# Mutating a minibinder against an Aquimarina BLUF domain-containing protein

Target sequence: MSKLSCAIYISKENISFTNESIIDLVDIARKANQIHQITGFIYYRQQYFLQYIEGHPDEVKQLLKQLEKDSRHTIINYFIDDQLEQRRFVEWRMGRLDNDKLIQIKFEDVILDYLYWIKKYTKANHSTNDFKNTWSMVDKLASFRNKGITIDS

Starting binder sequence: DLDEDLRSYLEDDDDDDEGKGSKTIEELKDVAEILFSLLIQLLKAKSSAPPDSEEAKELARIIKKILDILKDLKDIIKKIKEREEEEEEEEEED

This is the structural model for those sequences.
């Protein structure tokens, strides 16, 4: 059985995004990713993007090339795993993950800050711990989203 | 001090019941374990960074975010356990 690929990255915007332009970006990405059978999420926090994508290796590689060439942002750090056995996000979700009460613990913020810290302050190549920490956090984020965990306050 | 609080999160009774709330609590405890492991790693990195450096300040900020999340997880788990206890009491009423 062939493995899937996934990638997560952080980037900094090169242009100013508004709430409306983020919504438009998400809508365009969702349509394109549906055609290419890519699933994942995008998270935007004031000047920074955190994006996770998964799918067939050639499609993920092609999308990463397009994202790298996109002048609206500059990729700061990324991780790639070519040994993904099954999708983490069964349905495509592309949007701002900020309206769920559980998501208010802002797990995506921790992932974003962690990837930024690794790039800016560590001089080693991505360590085995950095790789494991990153994917463990993505696994749990996906678990919350797939199960629809919601807690009424 | 913080270690004691974090251990209380991980050492909560996990007497599993059959409800969906129990599975949700397990997922939240798994997140707490991942965050605790990351917290230990970042505390070690911070102790190795020069004092008052920009790296130390960034690490302190991330550590604070993790600690805030762990506190919220404890509160959420408590609320879920309280709701499950209320539902079980209602089902047992005569």
């Amino acid at each position: 059985m062939s493995k899937l690929s996934c990638a997560i990255y952080i980037s900094k915007e090169n242009i100013s995004f508004t709430n409306e332009s983020i919504i438009d970006l998400v809508d365009i990405a969702r349509k394109a990713n549906q055609i290419h059978q890519i699933t994942g999420f995008i998270y935007y926090r004031q000047q920074y993007f955190l994006q996770y994508i998964e799918g067939h290796p050639d499609e993920v590689k092609q999308l990463l090339k397009q994202l790298e060439k996109d002048s609206r942002h500059t990729i700061i750090n990324y991780f790639i795993d070519d040994q993904l056995e099954q999708r983490r996000f069964v349905e495509w979700r592309m949007g701002r993950l900020d309206n769920d009460k559980l998501i208010q613990i802002k797990f995506e913020d921790v992932i974003l800050d962690y990837l930024y810290w690794i790039k800016k302050y560590t001089k080693a190549n991505h360590s085995t711990n950095d790789f494991k920490n990153t994917w463990s956090m993505v696994d749990k984020l996906a678990s919350f989203r797939n199960k629809g965990i919601t807690i009424d306050s | 001090d913080l270690d004691e609080d974090l251990r209380s999160y991980l050492e909560d009774d996990d007497d599993d019941d059959e409800g969906k709330g129990s599975k949700t609590i397990e997922e939240l405890k798994d997140v707490a374990e991942i965050l605790f492991s990351l917290l230990i790693q970042l505390l070690k990195a911070k102790s190795s960074a020069p004092p008052d450096s920009e790296e130390a300040k960034e690490l302190a900020r991330i550590i604070k975010k993790i600690l805030d999340i762990l506190k919220d997880l404890k509160d959420i788990i408590k609320k879920i356990k309280e709701r499950e206890e209320e539902e079980e009491e209602e089902e047992e009423e005569d």

Every structure here is a prediction, and every statement about binding is inferred from those predictions without any measurement.

## 1. What does Ile76→Leu do in binder helix 3?

The predicted effect is neutral, so the starting design remains the reference. Ile76 rests against target Ile151, whereas leucine only grazes target Lys101 and Ile103. The contact with Ile151 seems dispensable.

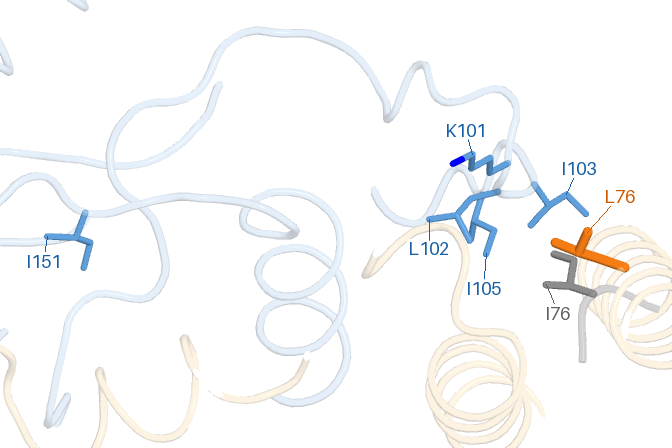
Ile76→Leu near target Lys101, Ile103 and Ile151, with the old side chain gray, the new one orange and target residues blue. In every panel, a dashed line is a polar contact in that particular model; the text counts only contacts that most of the models share.

## 2. How does Lys65→Asp fare in helix 3?

The calculation shows no preference, and the reference stays. Lysine forms a salt bridge with target Asp113 but lies near the target's positive Arg45. Aspartate instead faces like charges at target Asp109 and Asp113, and two binder contacts with target Lys140 vanish. These changes do not explain the tie.

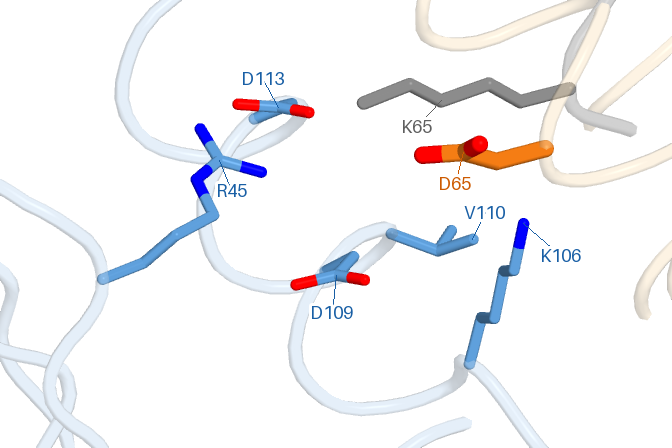
Lys65→Asp with target Arg45, Asp109 and Asp113.

## 3. What follows from Ile80→Val in helix 3?

Predicted binding is essentially unchanged, and the mutation is not kept. Neither side chain touches the target steadily, so the lost carbon probably matters little.

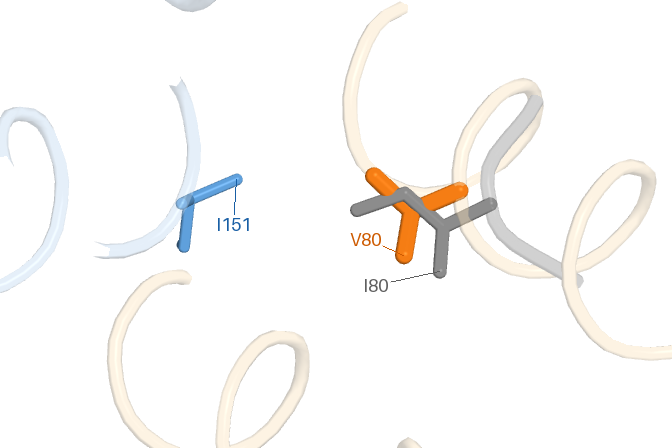
Ile80→Val with target Ile151.

## 4. What is the effect of Val31→Ile/Glu58→Phe, in helices 2 and 3?

This mutant is strongly favored by the calculation and becomes the reference. Val31 contacts target Lys140 and Phe144, while the larger isoleucine lies against Phe107 and Phe144. Glu58 touches target Tyr121 but sits near the like charge of Asp113. Phenylalanine removes that charge and nestles among target Asp113, Tyr116, Trp117 and Tyr121.

Binder Lys65 also gains a salt bridge to target Asp109, though a few packing contacts go elsewhere. Better nonpolar packing and less repulsion plausibly help, but neither mutation can be credited alone.

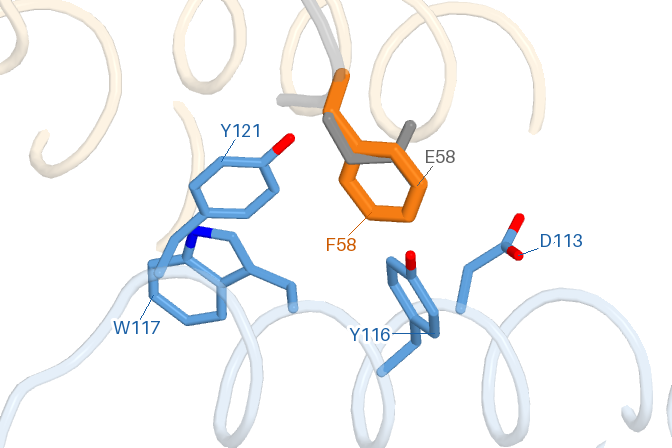
Glu58→Phe with target Asp113, Tyr116, Trp117 and Tyr121.

## 5. How does Glu55→Asp fare in helix 3?

The predicted effect is strongly negative, so Glu55 stays. Glutamate hydrogen-bonds to target Trp117 and leans on Tyr121. Aspartate, one carbon shorter, hardly reaches either in this model, and the bridge from binder Lys65 to target Asp109 disappears. Losing these interactions may account for the drop.

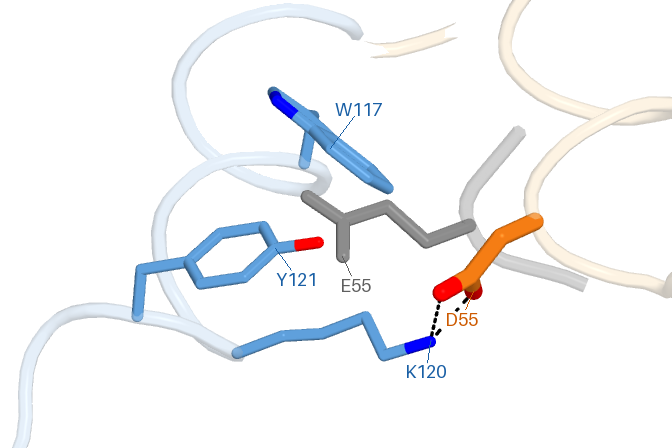
Glu55→Asp with target Trp117 and Tyr121.

## 6. What happens with Leu59→Trp in helix 3?

The calculation strongly disfavors it, and Leu59 stays. Leucine sits against target Trp117, but the mutant cannot be placed reliably on the target. The bulky indole may not fit, although there are no dependable contacts to confirm this.

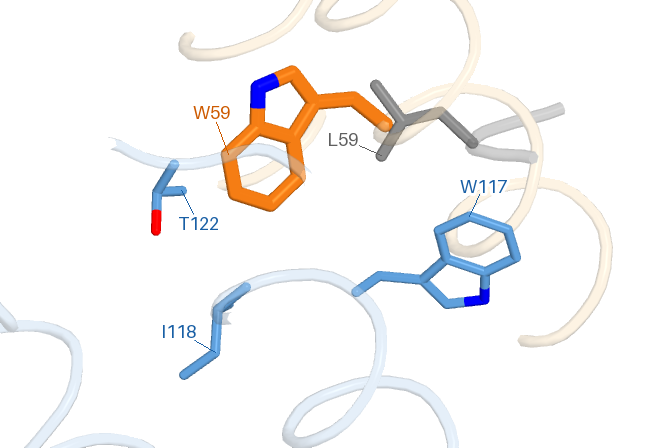
Leu59→Trp with target Trp117, Ile118 and Thr122.

## 7. What does Ile69→Pro do in helix 3?

Its predicted effect is negative, and it is dropped. Isoleucine brushes target Ile105, Lys106 and Val110, while proline presses on Ile105 in a shifted pose. Among other changes, binder Leu28 moves from target Phe144 to Ile103, and binder Gln41 loses its hydrogen bond to target Asn129. Proline cannot donate a backbone hydrogen bond and may distort the helix.

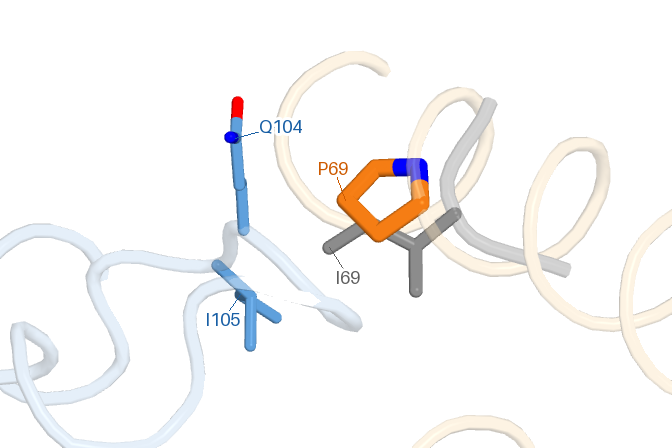
Ile69→Pro with target Gln104 and Ile105, the old binder laid onto the new pose.

## 8. How does Glu55→Phe fare in helix 3?

This mutant is heavily disfavored by the calculation and is set aside. No trustworthy pose emerges. Phenylalanine cannot reproduce glutamate's hydrogen bond to target Trp117, which may matter more than adding a ring near Tyr121.

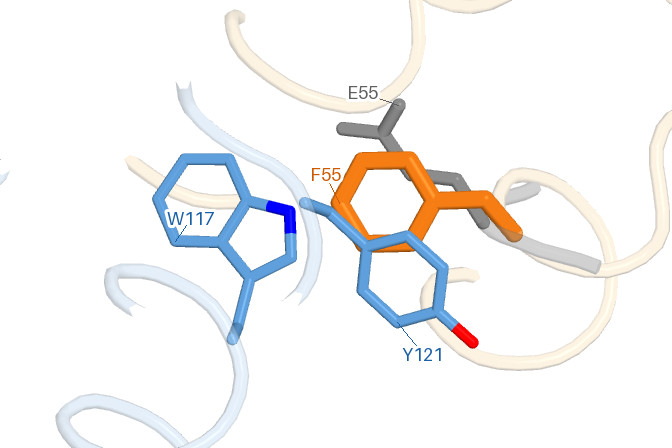
Glu55→Phe with target Trp117 and Tyr121, the mutant laid onto the reference pose.

## 9. What about Glu55→Met at the same position?

The predicted effect is strongly negative, leaving the reference unchanged. Methionine keeps the contact with target Tyr121 but loses the hydrogen bond to Trp117, and the Lys65 bridge to target Asp109 goes too. Added packing by binder Leu38 and Ile62 does not compensate. Position 55 appears to need a good hydrogen-bond acceptor.

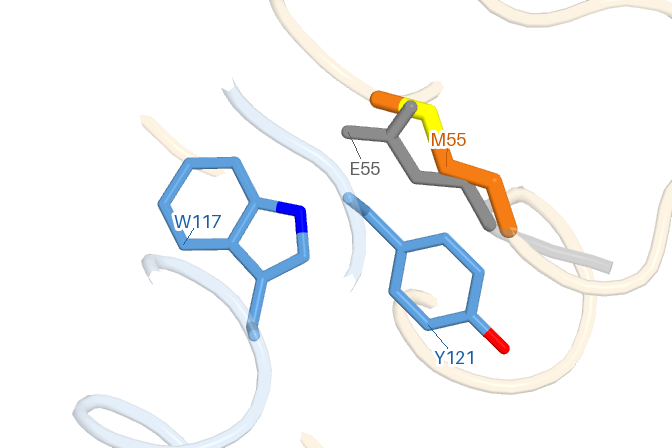
Glu55→Met with target Trp117 and Tyr121.

## 10. What follows from Asp3→His/Phe58→Arg, in helices 1 and 3?

The calculation disfavors the pair by a wide margin, and neither is kept. Position 3 has no steady target contact before or after. Arg58 still touches target Tyr116 and Tyr121 but gives up phenylalanine's contacts with Asp113 and Trp117, and binder Lys65 loses its bridge to target Asp109. Position 58 is the likelier cause, though this mutant does not isolate it.

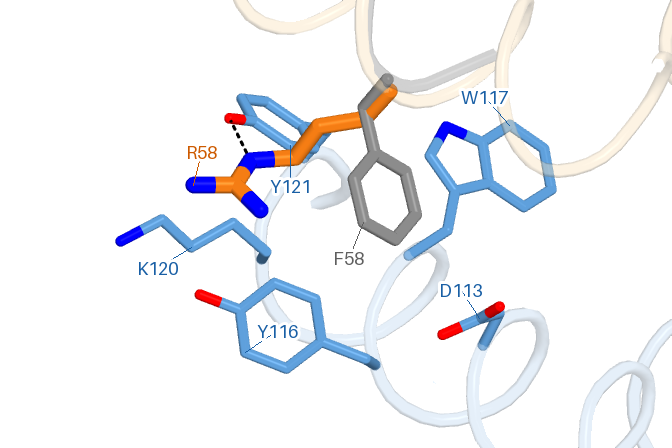
Phe58→Arg with target Asp113, Tyr116, Trp117 and Tyr121.

## 11. What does Tyr9→Gln do in helix 1?

The predicted effect is neutral, and Tyr9 stays. Neither residue holds a steady contact with the target here. Binder Leu38 picks up target Met137 without evident benefit.

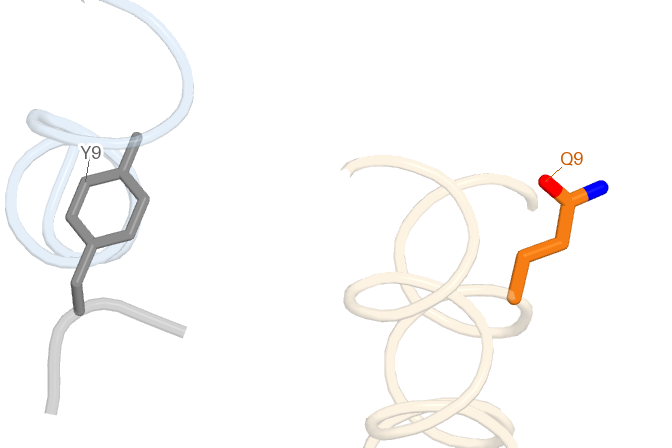
Tyr9→Gln, with the old binder laid onto the new pose and no target residue close enough to draw.

## 12. How does Asp3→Leu fare in helix 1?

It is neither favored nor disfavored by the calculation, so the reference stands. Both side chains lack steady target contacts, which probably makes the loss of charge unimportant. Binder Leu38 again gains target Met137.

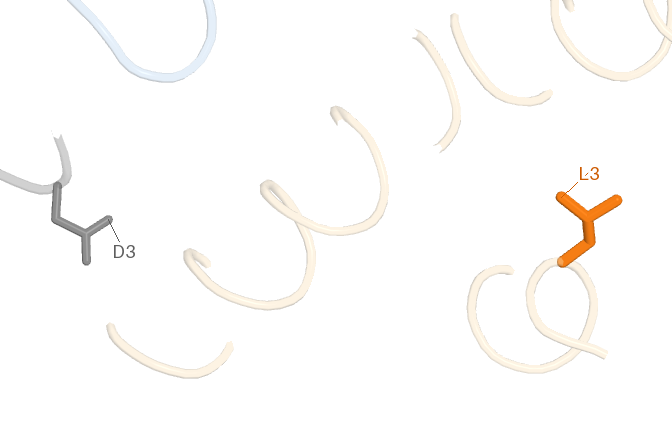
Asp3→Leu, with the old binder laid onto the new pose and no target residue close enough to draw.

## 13. What happens with Leu35→Phe in helix 2?

The predicted effect is positive, and this mutant becomes the reference. Leucine touches target Phe107, while phenylalanine reaches both Phe107 and Val110. Binder Leu38, Leu42 and Ile69 gain contacts with target Met137, Tyr114 and Ile105, respectively. Fuller hydrophobic packing seems to outweigh the lost salt bridge from binder Asp30 to target Lys140.

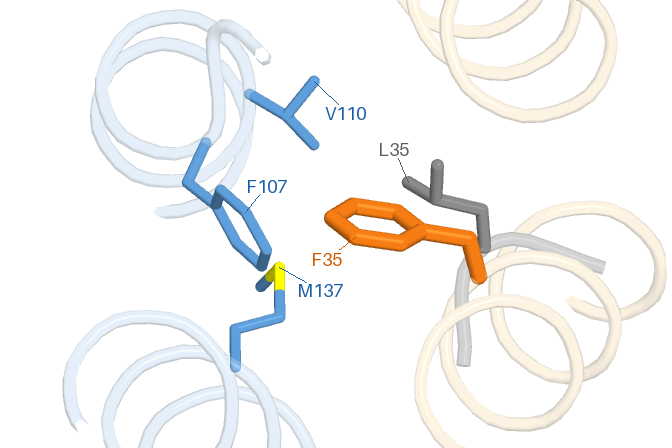
Leu35→Phe with target Phe107, Val110 and Met137.

## 14. What is the effect of Leu38→Met/Arg83→Val, in helices 2 and 3?

This pair is strongly disfavored by the calculation and is discarded. Methionine retains leucine's contacts with target Tyr114 and Met137 and adds Val110. Valine loses arginine's faint contact with target Asp152. Elsewhere, binder Gln41, Leu42 and Lys79 let go of target Asn129, Tyr114 and Ile151, respectively. Those losses may explain the result, but the two mutations cannot be separated.

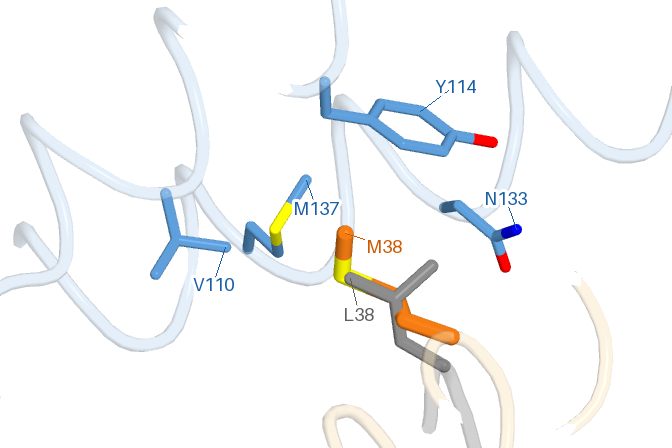
Leu38→Met with target Val110, Tyr114, Asn133 and Met137.

## 15. What does Leu6→Phe do in helix 1?

The calculation is indifferent, and Leu6 stays. Neither residue engages the target steadily, so the ring apparently has nothing to add.

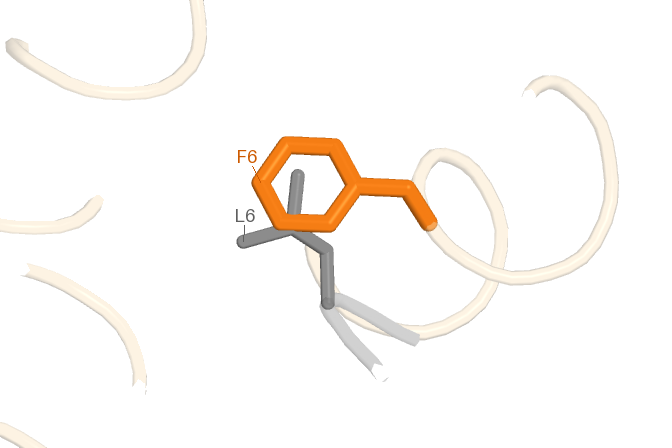
Leu6→Phe, with no target residue close enough to draw.

## 16. How does Ile34→Met fare in helix 2?

The calculation favors this mutant, making it the reference. Isoleucine contacts target Ser136 and Lys140, and the longer, flexible methionine also reaches Met137. Binder Asp68 gains a salt bridge to target Lys106, and binder Ile69 moves from target Ile105 to Ile103. Phe35 loses target Val110 and Leu73 loses target Ile105, so the benefit may reflect wider repacking as well as the new contact.

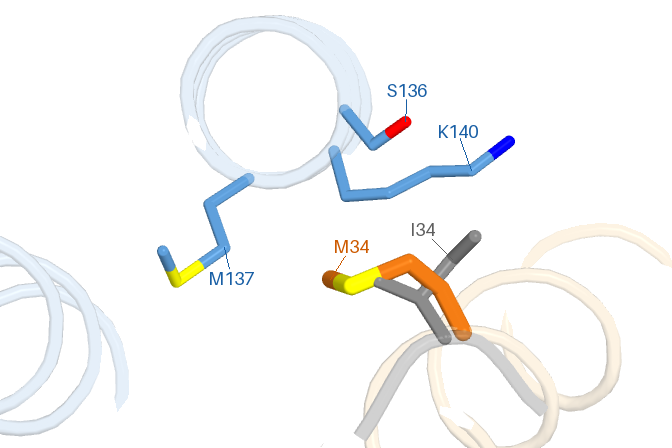
Ile34→Met with target Ser136, Met137 and Lys140.

## 17. What follows from Ile69→Val in helix 3?

The predicted effect is neutral, and Ile69 stays. Isoleucine now lies against target Ile103, Lys106, Phe107 and Val110, while the smaller valine keeps only Lys106. Binder Met34 and Phe35 pick up target Phe107 and Val110, respectively, perhaps making up the difference.

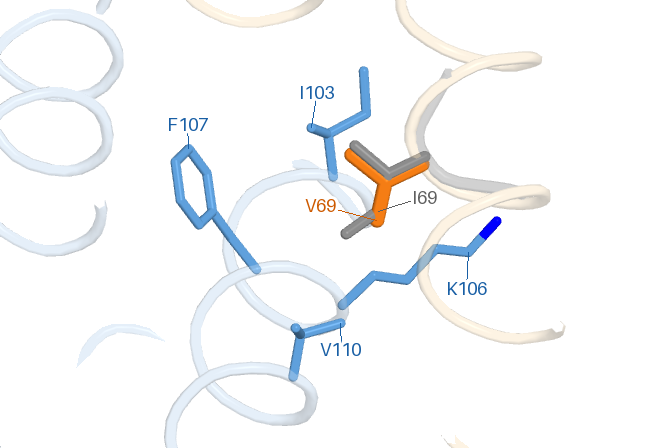
Ile69→Val with target Ile103, Lys106, Phe107 and Val110.

## 18. What does Glu55→Asp do in helix 3 of the current reference?

The calculation favors neither residue, so Glu55 stays. Unlike in mutant 5, aspartate preserves both the hydrogen bond to target Trp117 and the contact with Tyr121. The intervening mutations at positions 34 and 35 may seat the binder so that the shorter side chain can reach. A mutation's effect can depend on the rest of the sequence.

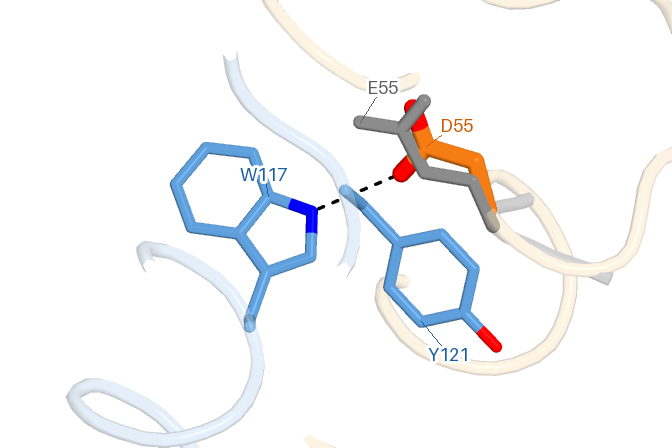
Glu55→Asp with target Trp117 and Tyr121.

## What does this target want from a binder?

The best design is mutant 16, carrying Val31→Ile/Ile34→Met/Leu35→Phe/Glu58→Phe. The calculation strongly favors it over the start and models its interface with confidence.

Final binder sequence: DLDEDLRSYLEDDDDDDEGKGSKTIEELKDIAEMFFSLLIQLLKAKSSAPPDSEEAKFLARIIKKILDILKDLKDIIKKIKEREEEEEEEEEED

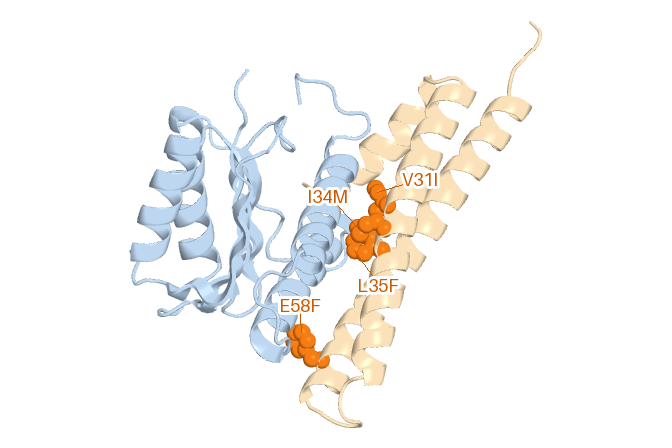
The final complex, with the target pale blue, the binder pale orange and side chains that differ from the start as orange spheres.

Helices 2 and 3 carry most of the interface. In helix 2, the predictions favor substantial nonpolar side chains: methionine at 34 against target Met137 and phenylalanine at 35 against target Phe107. Binder Ile31, Leu38 and Leu42 extend this packing over target Phe144 and Tyr114, while binder Gln41 hydrogen-bonds to target Asn129 and Asn133.

In helix 3, the predictions favor designs that surround target Trp117 and Tyr121. That means an acidic residue at 55 able to hydrogen-bond to Trp117, leucine at 59, and probably an aromatic ring at 58, though that position was never changed alone. Position 69 accepts isoleucine or valine. Salt bridges join binder Lys65 to target Asp109 and Asp113, and binder Asp68 and Asp72 to target Lys106, although reversing the charge at 65 was neutral in the starting design.

The predictions argue against phenylalanine or methionine at 55, tryptophan at 59 and proline at 69. They also disfavor the pairs containing Arg58 or Met38, and show little to gain from the single mutations tried at positions 3, 6, 9, 76 and 80.